# Nanobody mutations against a Prevotellaceae GNAT acetyltransferase

The target is a GNAT family acetyltransferase from Prevotellaceae: MQIKQEEKPTSGRFVAFENGVEIGQMEYEWDDKERFAITHTLVGKAYEGRGVARALLDEAVAYARQNNKKIRAVCSYVVAQFARHRAYDDVNSSK

The starting nanobody, numbered sequentially along its chain: EVQLVESGGGLVQAGGSLRLSCVASGIGSSLKYMAWYRQPPGNERDWVATISSSGTTYADSVKGRFTVSRDNAKNTLYLQMNSLEPEDTATYYCWDTYKSIWGQGTLVTVSS

A model of the two together, with the target as the first chain:
């Protein structure tokens, strides 16, 4: 599984690939220069239960840490992960 | 069950144009998260373009020549291919990311 980031002026997404095929994505929108909101997470039905959403979040968190950004959790998956795991507190904009 | 059927492929001269269609049918069919891929003869499938809620993105090799669009009333995804080159020769597939299903493919042959 390989994850790539597509950045646009006010938005972007992290895309998971398996054997060259998109199998999931995590879309985000910039609130400002320092914070982005993860608004949508999608995993293909054939790839559920393989940790795709976790891998997408881990990549988004690594990006935020590397670039001194904060994440606002909007989509239900990220809301739940940020609520359950203190390991994300350094990038969780609500903390 | 969602099914995807591509059409519009054929033989075209270099510099020409084609428009491919991908018709989605079945309960729950949606064109929100779709992509076009192509498989050149003897090679793996390569990503061509994606359409999602955040817009469209294109592989560098097709930027400025290919355009993805959709007609939700006809439940159809389109790939407009202009300025075709012999290296665009491939079987073209549409992919529904959420449903994780492929169409059957449509062959495009670009002759010099």
């Amino acid at each position: 599984m390989q994850i790539k980031q597509e950045e646009k002026p006010t938005s972007g997404r992290f895309v998971a690939f398996e054997n060259g095929v998109e199998i999931g994505q995590m879309e985000y929108e910039w609130d400002d220069k320092e914070r982005f909101a993860i608004t949508h997470t999608l995993v293909g039905k054939a790839y559920e239960g393989r940790g795709v959403a976790r891998a997408l979040l881990d990549e988004a968190v690594a990006y935020a840490r590397q670039n001194n950004k904060k994440i606002r959790a909007v989509c239900s998956y990220v809301v739940a992960q940020f609520a359950r795991h203190r390991a994300y507190d350094d990038v969780n904009s609500s903390k | 069950e969602v099914q995807l059927v591509e059409s519009g492929g054929g033989l075209v001269q270099a510099g020409g144009s084609l428009r491919l269609s991908c018709v989605a049918s079945g309960i729950g069919s949606s064109l929100k998260y779709m992509a076009w891929y192509r498989q050149p003869p003897g090679n793996e499938r390569d990503w061509v373009a994606t359409i999602s809620s955040s817009g469209t993105t294109y592989a560098d090799s097709v930027k400025g020549r290919f355009t993805v669009s959709r007609d939700n009333a006809k439940n159809t995804l389109y790939l407009q291919m202009n300025s075709l080159e012999p290296e665009d020769t491939a079987t073209y597939y549409c992919w529904d990311t959420y449903k994780s299903i492929w169409g059957q493919g449509t062959l495009v042959t670009v002759s010099s």

All structures and binding outcomes here are computed predictions, not measurements.

## The CDR loops across the target surface

Binder Tyr33 lies against target Gln25 and Leu42, the Thr56 backbone hydrogen-bonds to target Lys8, and Ser100 to the backbone of target Lys45 and Ala46. Does Tyr33Ala/Thr56Asn/Ser100Phe improve the modelled fit?

No, predicted binding worsens, and the mutant cannot be placed reliably. Losing both a ring and a hydrogen-bonding hydroxyl may be responsible.

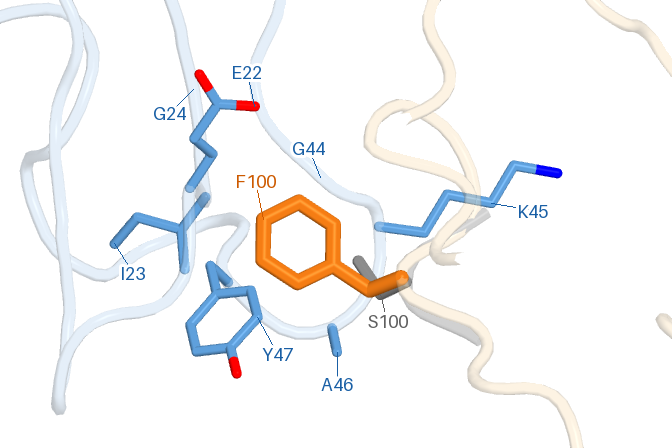
Ser100Phe overlaid on the parent's pose near target Lys45, Ala46 and Tyr47, with the old side chain gray, the new one orange and the target blue. Here and below, any dashes link polar atoms that lie close in one sampled model; the discussion ignores those that don't recur across predictions.

Binder Gly55 grazes target Lys8, Thr57 hydrogen-bonds to target Glu6, and Ser100 holds the target's Lys45–Ala46 backbone. Does Gly55Asp/Thr57Ser/Ser100Pro push predicted affinity up or down?

Down, with no dependable pose. Proline cannot donate a hydrogen bond, which may loosen CDR3's hold on that loop.

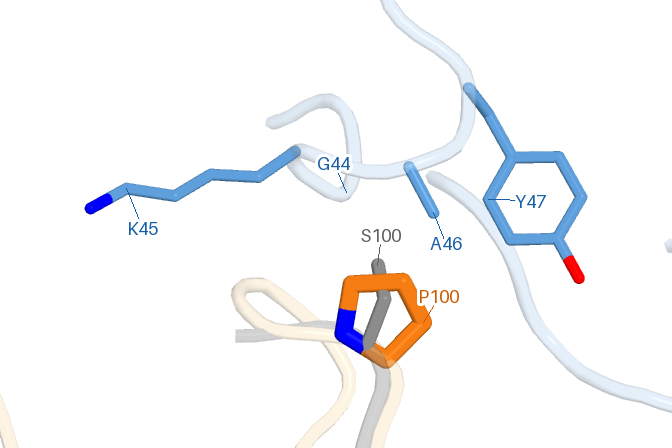
Ser100Pro overlaid on the parent's pose beside target Gly44 to Tyr47.

Would I regret ordering Thr50Asp/Ser52Arg/Tyr98Trp? Binder Thr50 and Ser52 hydrogen-bond to target Glu22 and Glu27 respectively, while Tyr98 rests against target Leu42 and Lys45.

Probably; predicted binding gets worse and the docking is uncertain. Asp50 would bring a negative charge near target Glu22, a plausible source of repulsion.

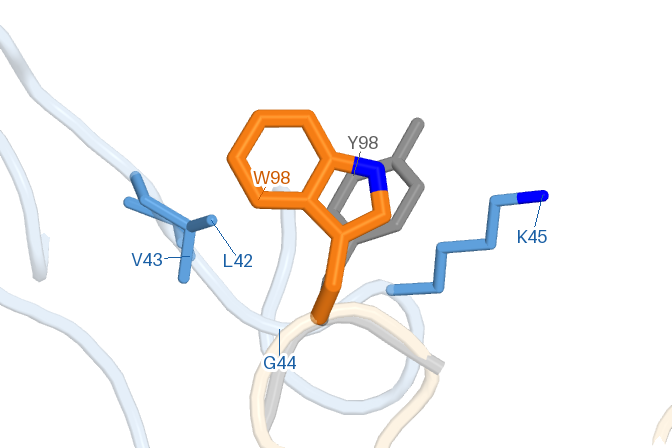
Tyr98Trp overlaid on the parent's pose beside target Leu42 to Lys45.

Is Gly55Ser/Tyr98Met a downgrade from the parent sequence, where binder Gly55 skims target Lys8 and Tyr98 meets target Leu42 and Lys45?

Yes, a predicted downgrade, without a trustworthy complex. Flexible methionine may replace the flat ring poorly, though the two mutations cannot be separated.

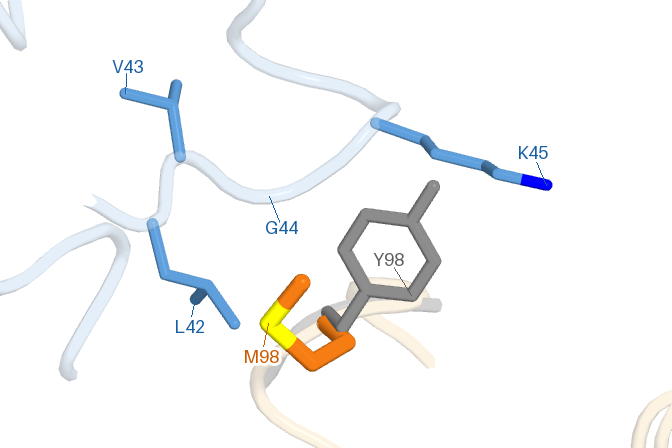
Tyr98Met overlaid on the parent's pose near target Leu42 and Lys45.

Binder Ser53 hydrogen-bonds to target Glu27, Thr57 to target Glu6, and Tyr98 sits against target Leu42 and Lys45. Does Ser53Arg/Thr57Ser/Tyr98Trp make the modelled surfaces more complementary?

No, binding is expected to weaken, and the placement is unreliable. Arginine could pair with target Glu27, but it or the tryptophan may be too bulky.

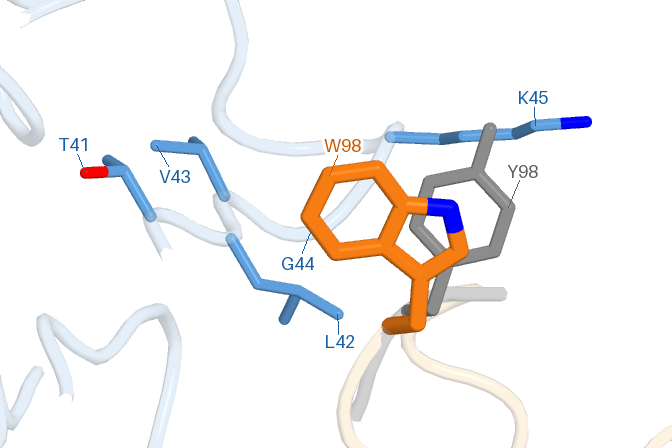
Tyr98Trp overlaid on the parent's pose along target Thr41 to Lys45.

Which way does Tyr33Phe/Thr50Arg/Thr57Val move predicted affinity? Binder Tyr33 covers target Gln25 and Leu42, Thr50 touches target Arg13 and Glu22, and Thr57 bonds to target Glu6.

Down, and no convincing pose emerges. Each mutation removes a hydroxyl, and Arg50 might also be repelled by target Arg13. The starting design remains the parent sequence.

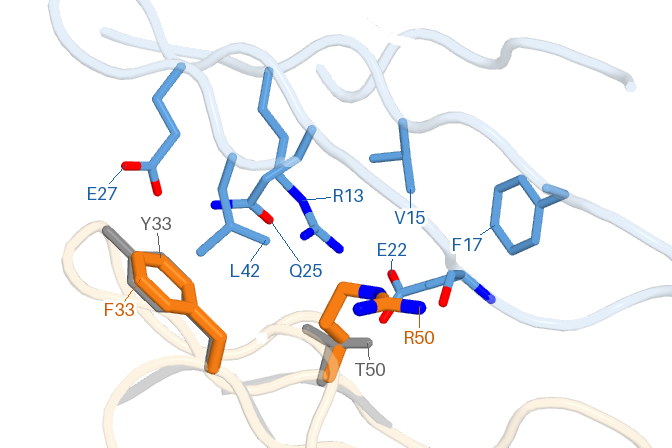
Thr50Arg and Tyr33Phe overlaid on the parent's pose near target Arg13, Glu22, Gln25 and Leu42.

## CDR3 between target Glu22 and Lys45

Binder Thr97 leans on target Leu42, and Lys99 just brushes target Lys45. Is Thr97Ile/Lys99Asn an order I'd regret?

No, it greatly improves predicted binding and becomes the parent sequence. Ile97 settles against target Glu22 and Ile23, while Asn99 hydrogen-bonds to target Lys45. Binder Tyr33 also gains hydrogen bonds to target Glu22 and the Gly24 backbone. Better nonpolar packing and removal of a positive charge near target Lys45 may both contribute.

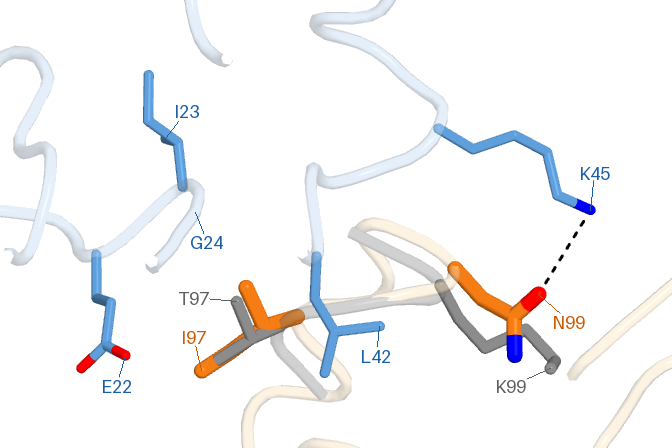
Thr97Ile and Lys99Asn with target Glu22, Ile23, Leu42 and Lys45.

## CDR2, its neighbours and the Glu6–Arg13 patch of the target

Binder Ser30 and Gly55 now have no steady target contact, and Thr57 hydrogen-bonds to target Arg13. Should Ser30Gly/Gly55Ser/Thr57Ser count as a downgrade?

No, it is a predicted upgrade, and all three mutations carry forward. Ser55 hydrogen-bonds to target Glu27, and Ser57 to target Glu6 and Arg13; Gly30 makes no lasting contact. The added bonds probably help. Both serines appeared in earlier losing mutants, so their value seems to depend on the surrounding sequence.

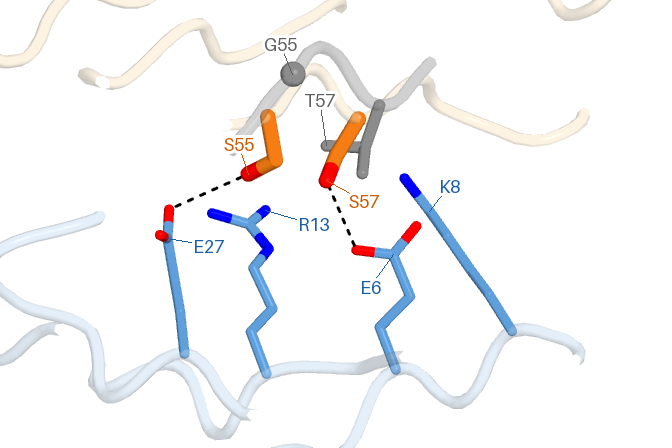
Thr57Ser and Gly55Ser with target Glu6, Lys8, Arg13 and Glu27.

Does Ser29Asp/Ser54Arg/Ser57Phe improve modelled complementarity? Binder Ser29 has no stable contact, Ser54 hydrogen-bonds to target Glu27, and Ser57 to target Glu6 and Arg13.

Yes, predicted binding improves, making this the parent sequence. Phe57 spreads over target Glu6, Lys8, Gly12 and Arg13, while neither Asp29 nor Arg54 steadily touches the target. Long charged side chains have nonpolar stems, and covering them with a ring plausibly outweighs the lost hydrogen bonds.

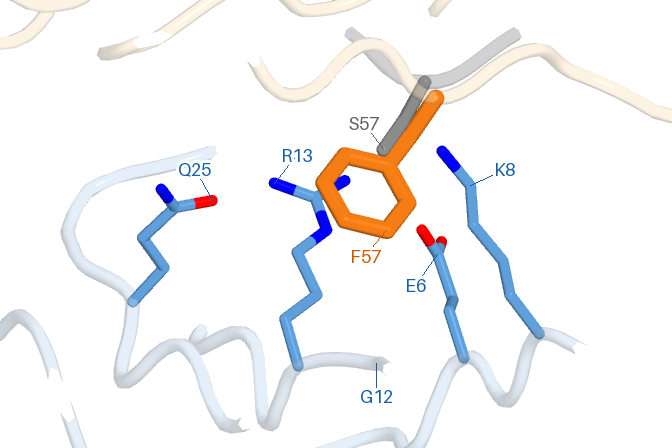
Ser57Phe with target Glu6, Lys8, Gly12 and Arg13.

Binder Tyr33 now spans target Glu22, Gly24, Gln25 and Leu42, Ser55 bonds to target Glu27, and Tyr98 meets target Lys45. Does Tyr33His/Ser55Thr/Tyr98Ser raise or lower expected affinity?

It lowers predicted affinity sharply, leaving no credible pose. Shrinking both tyrosines probably sacrifices packing, along with the hydrogen bonds made by Tyr33's hydroxyl.

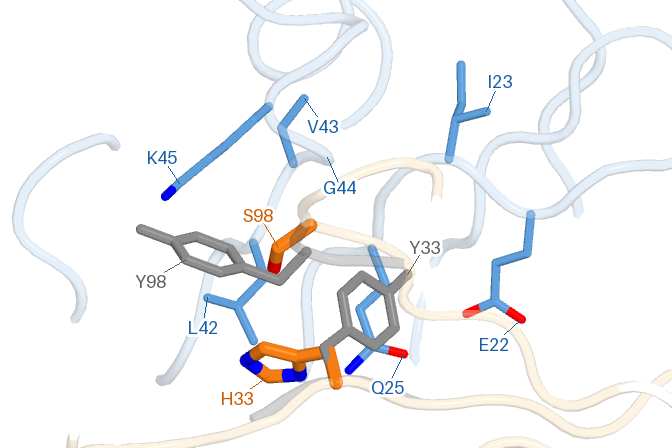
Tyr33His and Tyr98Ser overlaid on the parent's pose near target Glu22, Gln25, Leu42 and Lys45.

Would I be sorry to order Thr56Trp/Phe57Glu, given that binder Thr56 bonds through its backbone to target Lys8 and Phe57 covers target Glu6, Lys8, Gly12 and Arg13?

Probably; predicted binding falls. Trp56 keeps the backbone bond. Glu57 forms a salt bridge with target Lys8 but also sits near the like charge of target Glu6. This mixed-charge patch seems better suited to a neutral ring.

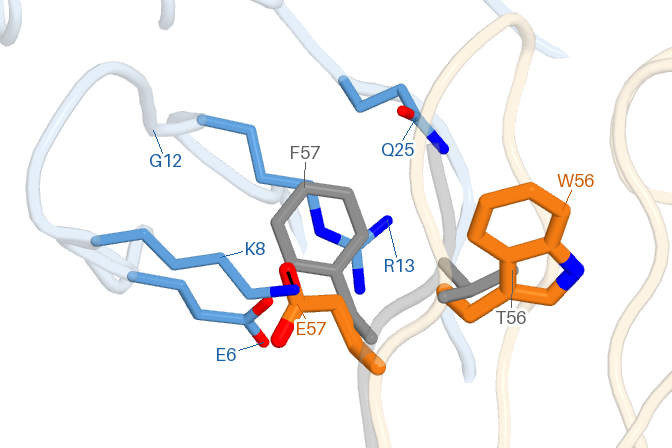
Phe57Glu and Thr56Trp with target Glu6, Lys8 and Arg13.

Binder Ser55 hydrogen-bonds to target Glu27, and the Thr56 backbone to target Lys8. Is Ser55Thr/Thr56Asn a step down from the parent sequence?

Yes, the prediction is a downgrade. Asn56 retains the backbone bond, but Thr55 lies against target Lys8 and no longer bonds to Glu27. Binder Tyr33 trades its bonds to target Glu22 and Gly24 for one to Glu27. Threonine's extra methyl may unsettle this network, even though binder Tyr37 and Trp47 gain bonds to target Glu22.

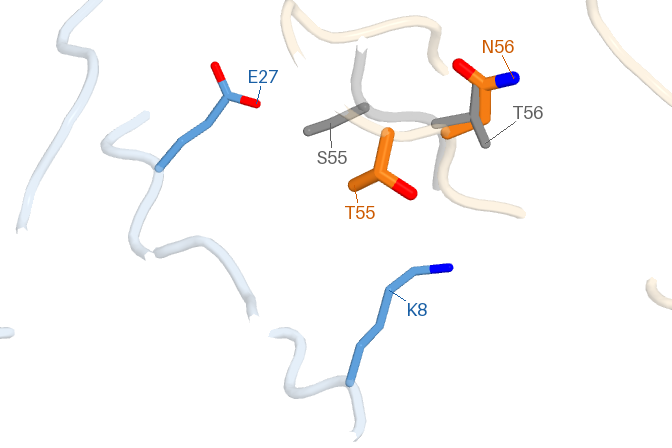
Ser55Thr and Thr56Asn with target Lys8 and Glu27.

## The target's Glu22–Gln25 strand and its flanks

Binder Phe57 covers the target's Glu6–Arg13 patch, Ile97 contacts target Glu22 and Ile23, and Ser100 bonds to the target's Ala46 backbone. Does Phe57Ser/Ile97Leu/Ser100Ala give a better modelled fit?

No, predicted binding is far worse. Ser57 only hydrogen-bonds to target Glu6, and Ala100 scarcely reaches target Ala46 and Tyr47. Leu97 keeps isoleucine's contacts and adds target Leu42, but binder Tyr33 again loses its bonds to target Glu22 and Gly24. Weaker anchoring on both flanks is a likely cause.

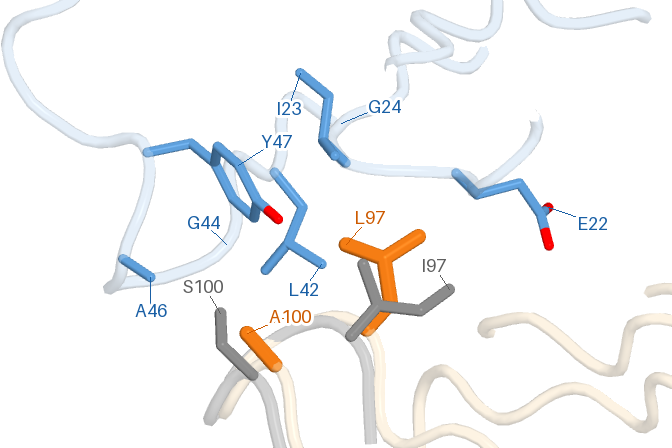
Ile97Leu and Ser100Ala with target Glu22, Ile23, Leu42, Ala46 and Tyr47.

Binder Tyr33 and Thr50 hydrogen-bond to target Glu22, while Trp95 bonds to its backbone and rests on target Val21. Does Tyr33Trp/Thr50Tyr/Trp95Met send predicted affinity up or down?

Down, by a wide margin. Trp33 extends to target Val43 and Gly44, and Tyr50 bonds to target Gln25 and Glu27 instead of Glu22. Met95 still touches target Val21 but loses the backbone bond, and binder Ile97 leaves target Ile23. The larger rings may displace the binder from the strand, so their extra contacts do not compensate.

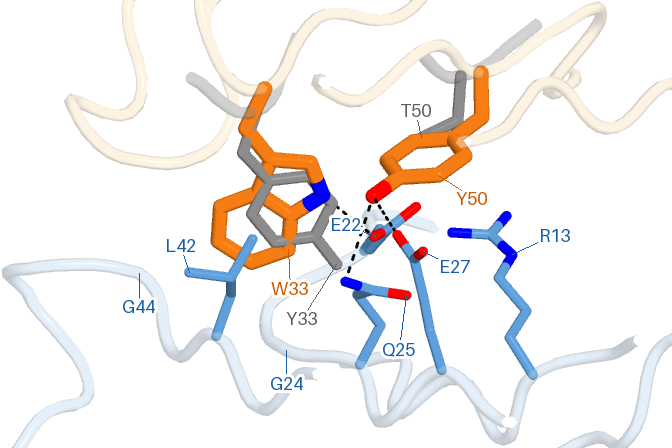
Tyr33Trp and Thr50Tyr with target Arg13, Glu22, Gln25, Glu27 and Leu42.

Is Phe57Thr/Ser100Ala something I'd regret ordering? Binder Phe57 lies across target Glu6, Lys8, Gly12 and Arg13, and Ser100 holds the target's Ala46 backbone.

Probably; predicted binding gets much worse. Thr57 engages only target Arg13, Ala100 loses the hydrogen bond, and binder Tyr37 releases the target's Gly20 backbone. With Ile97 intact this time, the result points to the ring at 57, the hydroxyl at 100, or both.

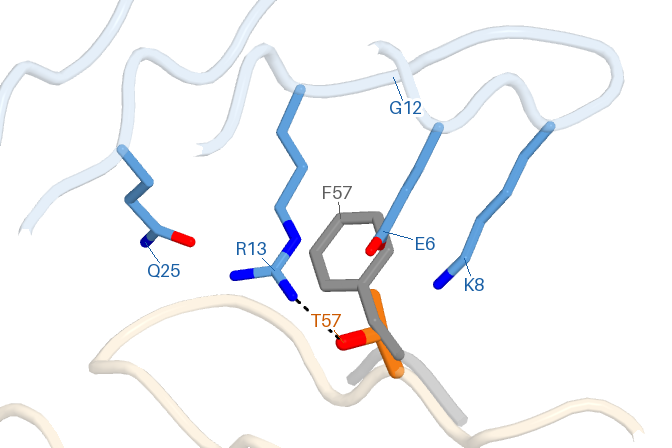
Phe57Thr with target Glu6, Lys8, Gly12 and Arg13.

Binder Tyr33 bridges target Glu22, Gly24, Gln25 and Leu42, Ile97 meets target Glu22 and Ile23, and Ser100 bonds to target Ala46. Should Tyr33Asn/Ile97Trp/Ser100Val be considered a downgrade?

Yes, a large predicted downgrade. Asn33 touches only target Leu42. Trp97 takes over the surface Tyr33 covered, but without its hydrogen bonds, and Val100 meets target Ala46 and Tyr47 with no backbone bond. Binder Trp95 also leaves target Val21. Filling the space apparently cannot replace the polar contacts.

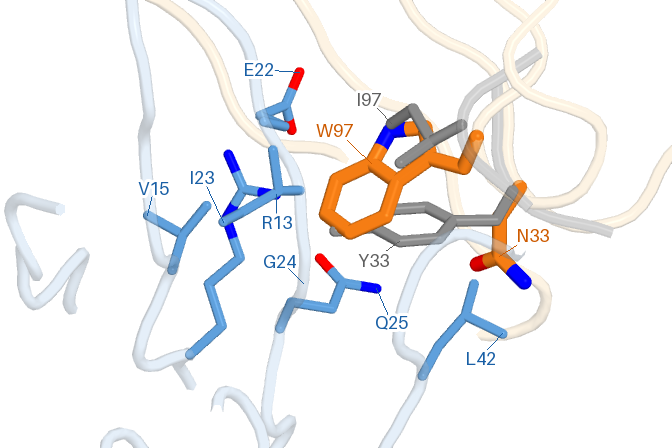
Ile97Trp and Tyr33Asn with target Glu22, Gly24, Gln25 and Leu42.

## What the target wants from a binder

The best design carries Ser29Asp/Ser30Gly/Ser54Arg/Gly55Ser/Thr57Phe/Thr97Ile/Lys99Asn and has a confidently modelled interface, with predicted binding far better than the start's: EVQLVESGGGLVQAGGSLRLSCVASGIGDGLKYMAWYRQPPGNERDWVATISSRSTFYADSVKGRFTVSRDNAKNTLYLQMNSLEPEDTATYYCWDIYNSIWGQGTLVTVSS

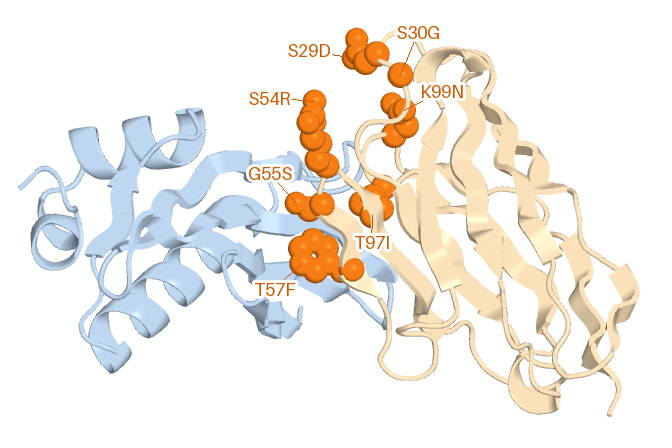
The final complex, with the target pale blue, the binder pale orange and side chains that differ from the start as orange spheres.

No mutation was tried alone, so preferences at individual positions are inferences. Along the target's Val21–Gln25 strand, the predictions favor binder Tyr33 for both its ring and its hydroxyl, a small hydrogen-bonding Thr50, Trp95 and a nonpolar Ile97. Framework residues Tyr37 and Trp102 add backbone bonds and packing, respectively.

In CDR2, they favor an aromatic ring at 57 over target Glu6, Lys8, Gly12 and Arg13, with small serines at 52 and 55 bonding to target Glu27. At the target's Lys45–Ala46 loop, they favor binder Tyr98, a neutral polar Asn99 and the hydroxyl of Ser100. Contacts do not explain any benefit from binder Asp29, Gly30 or Arg54.

The predictions argue against replacing binder Tyr33 or Tyr98, putting charge or bulk at 50, exchanging Phe57 for a small or acidic residue, and removing the hydroxyl at 100.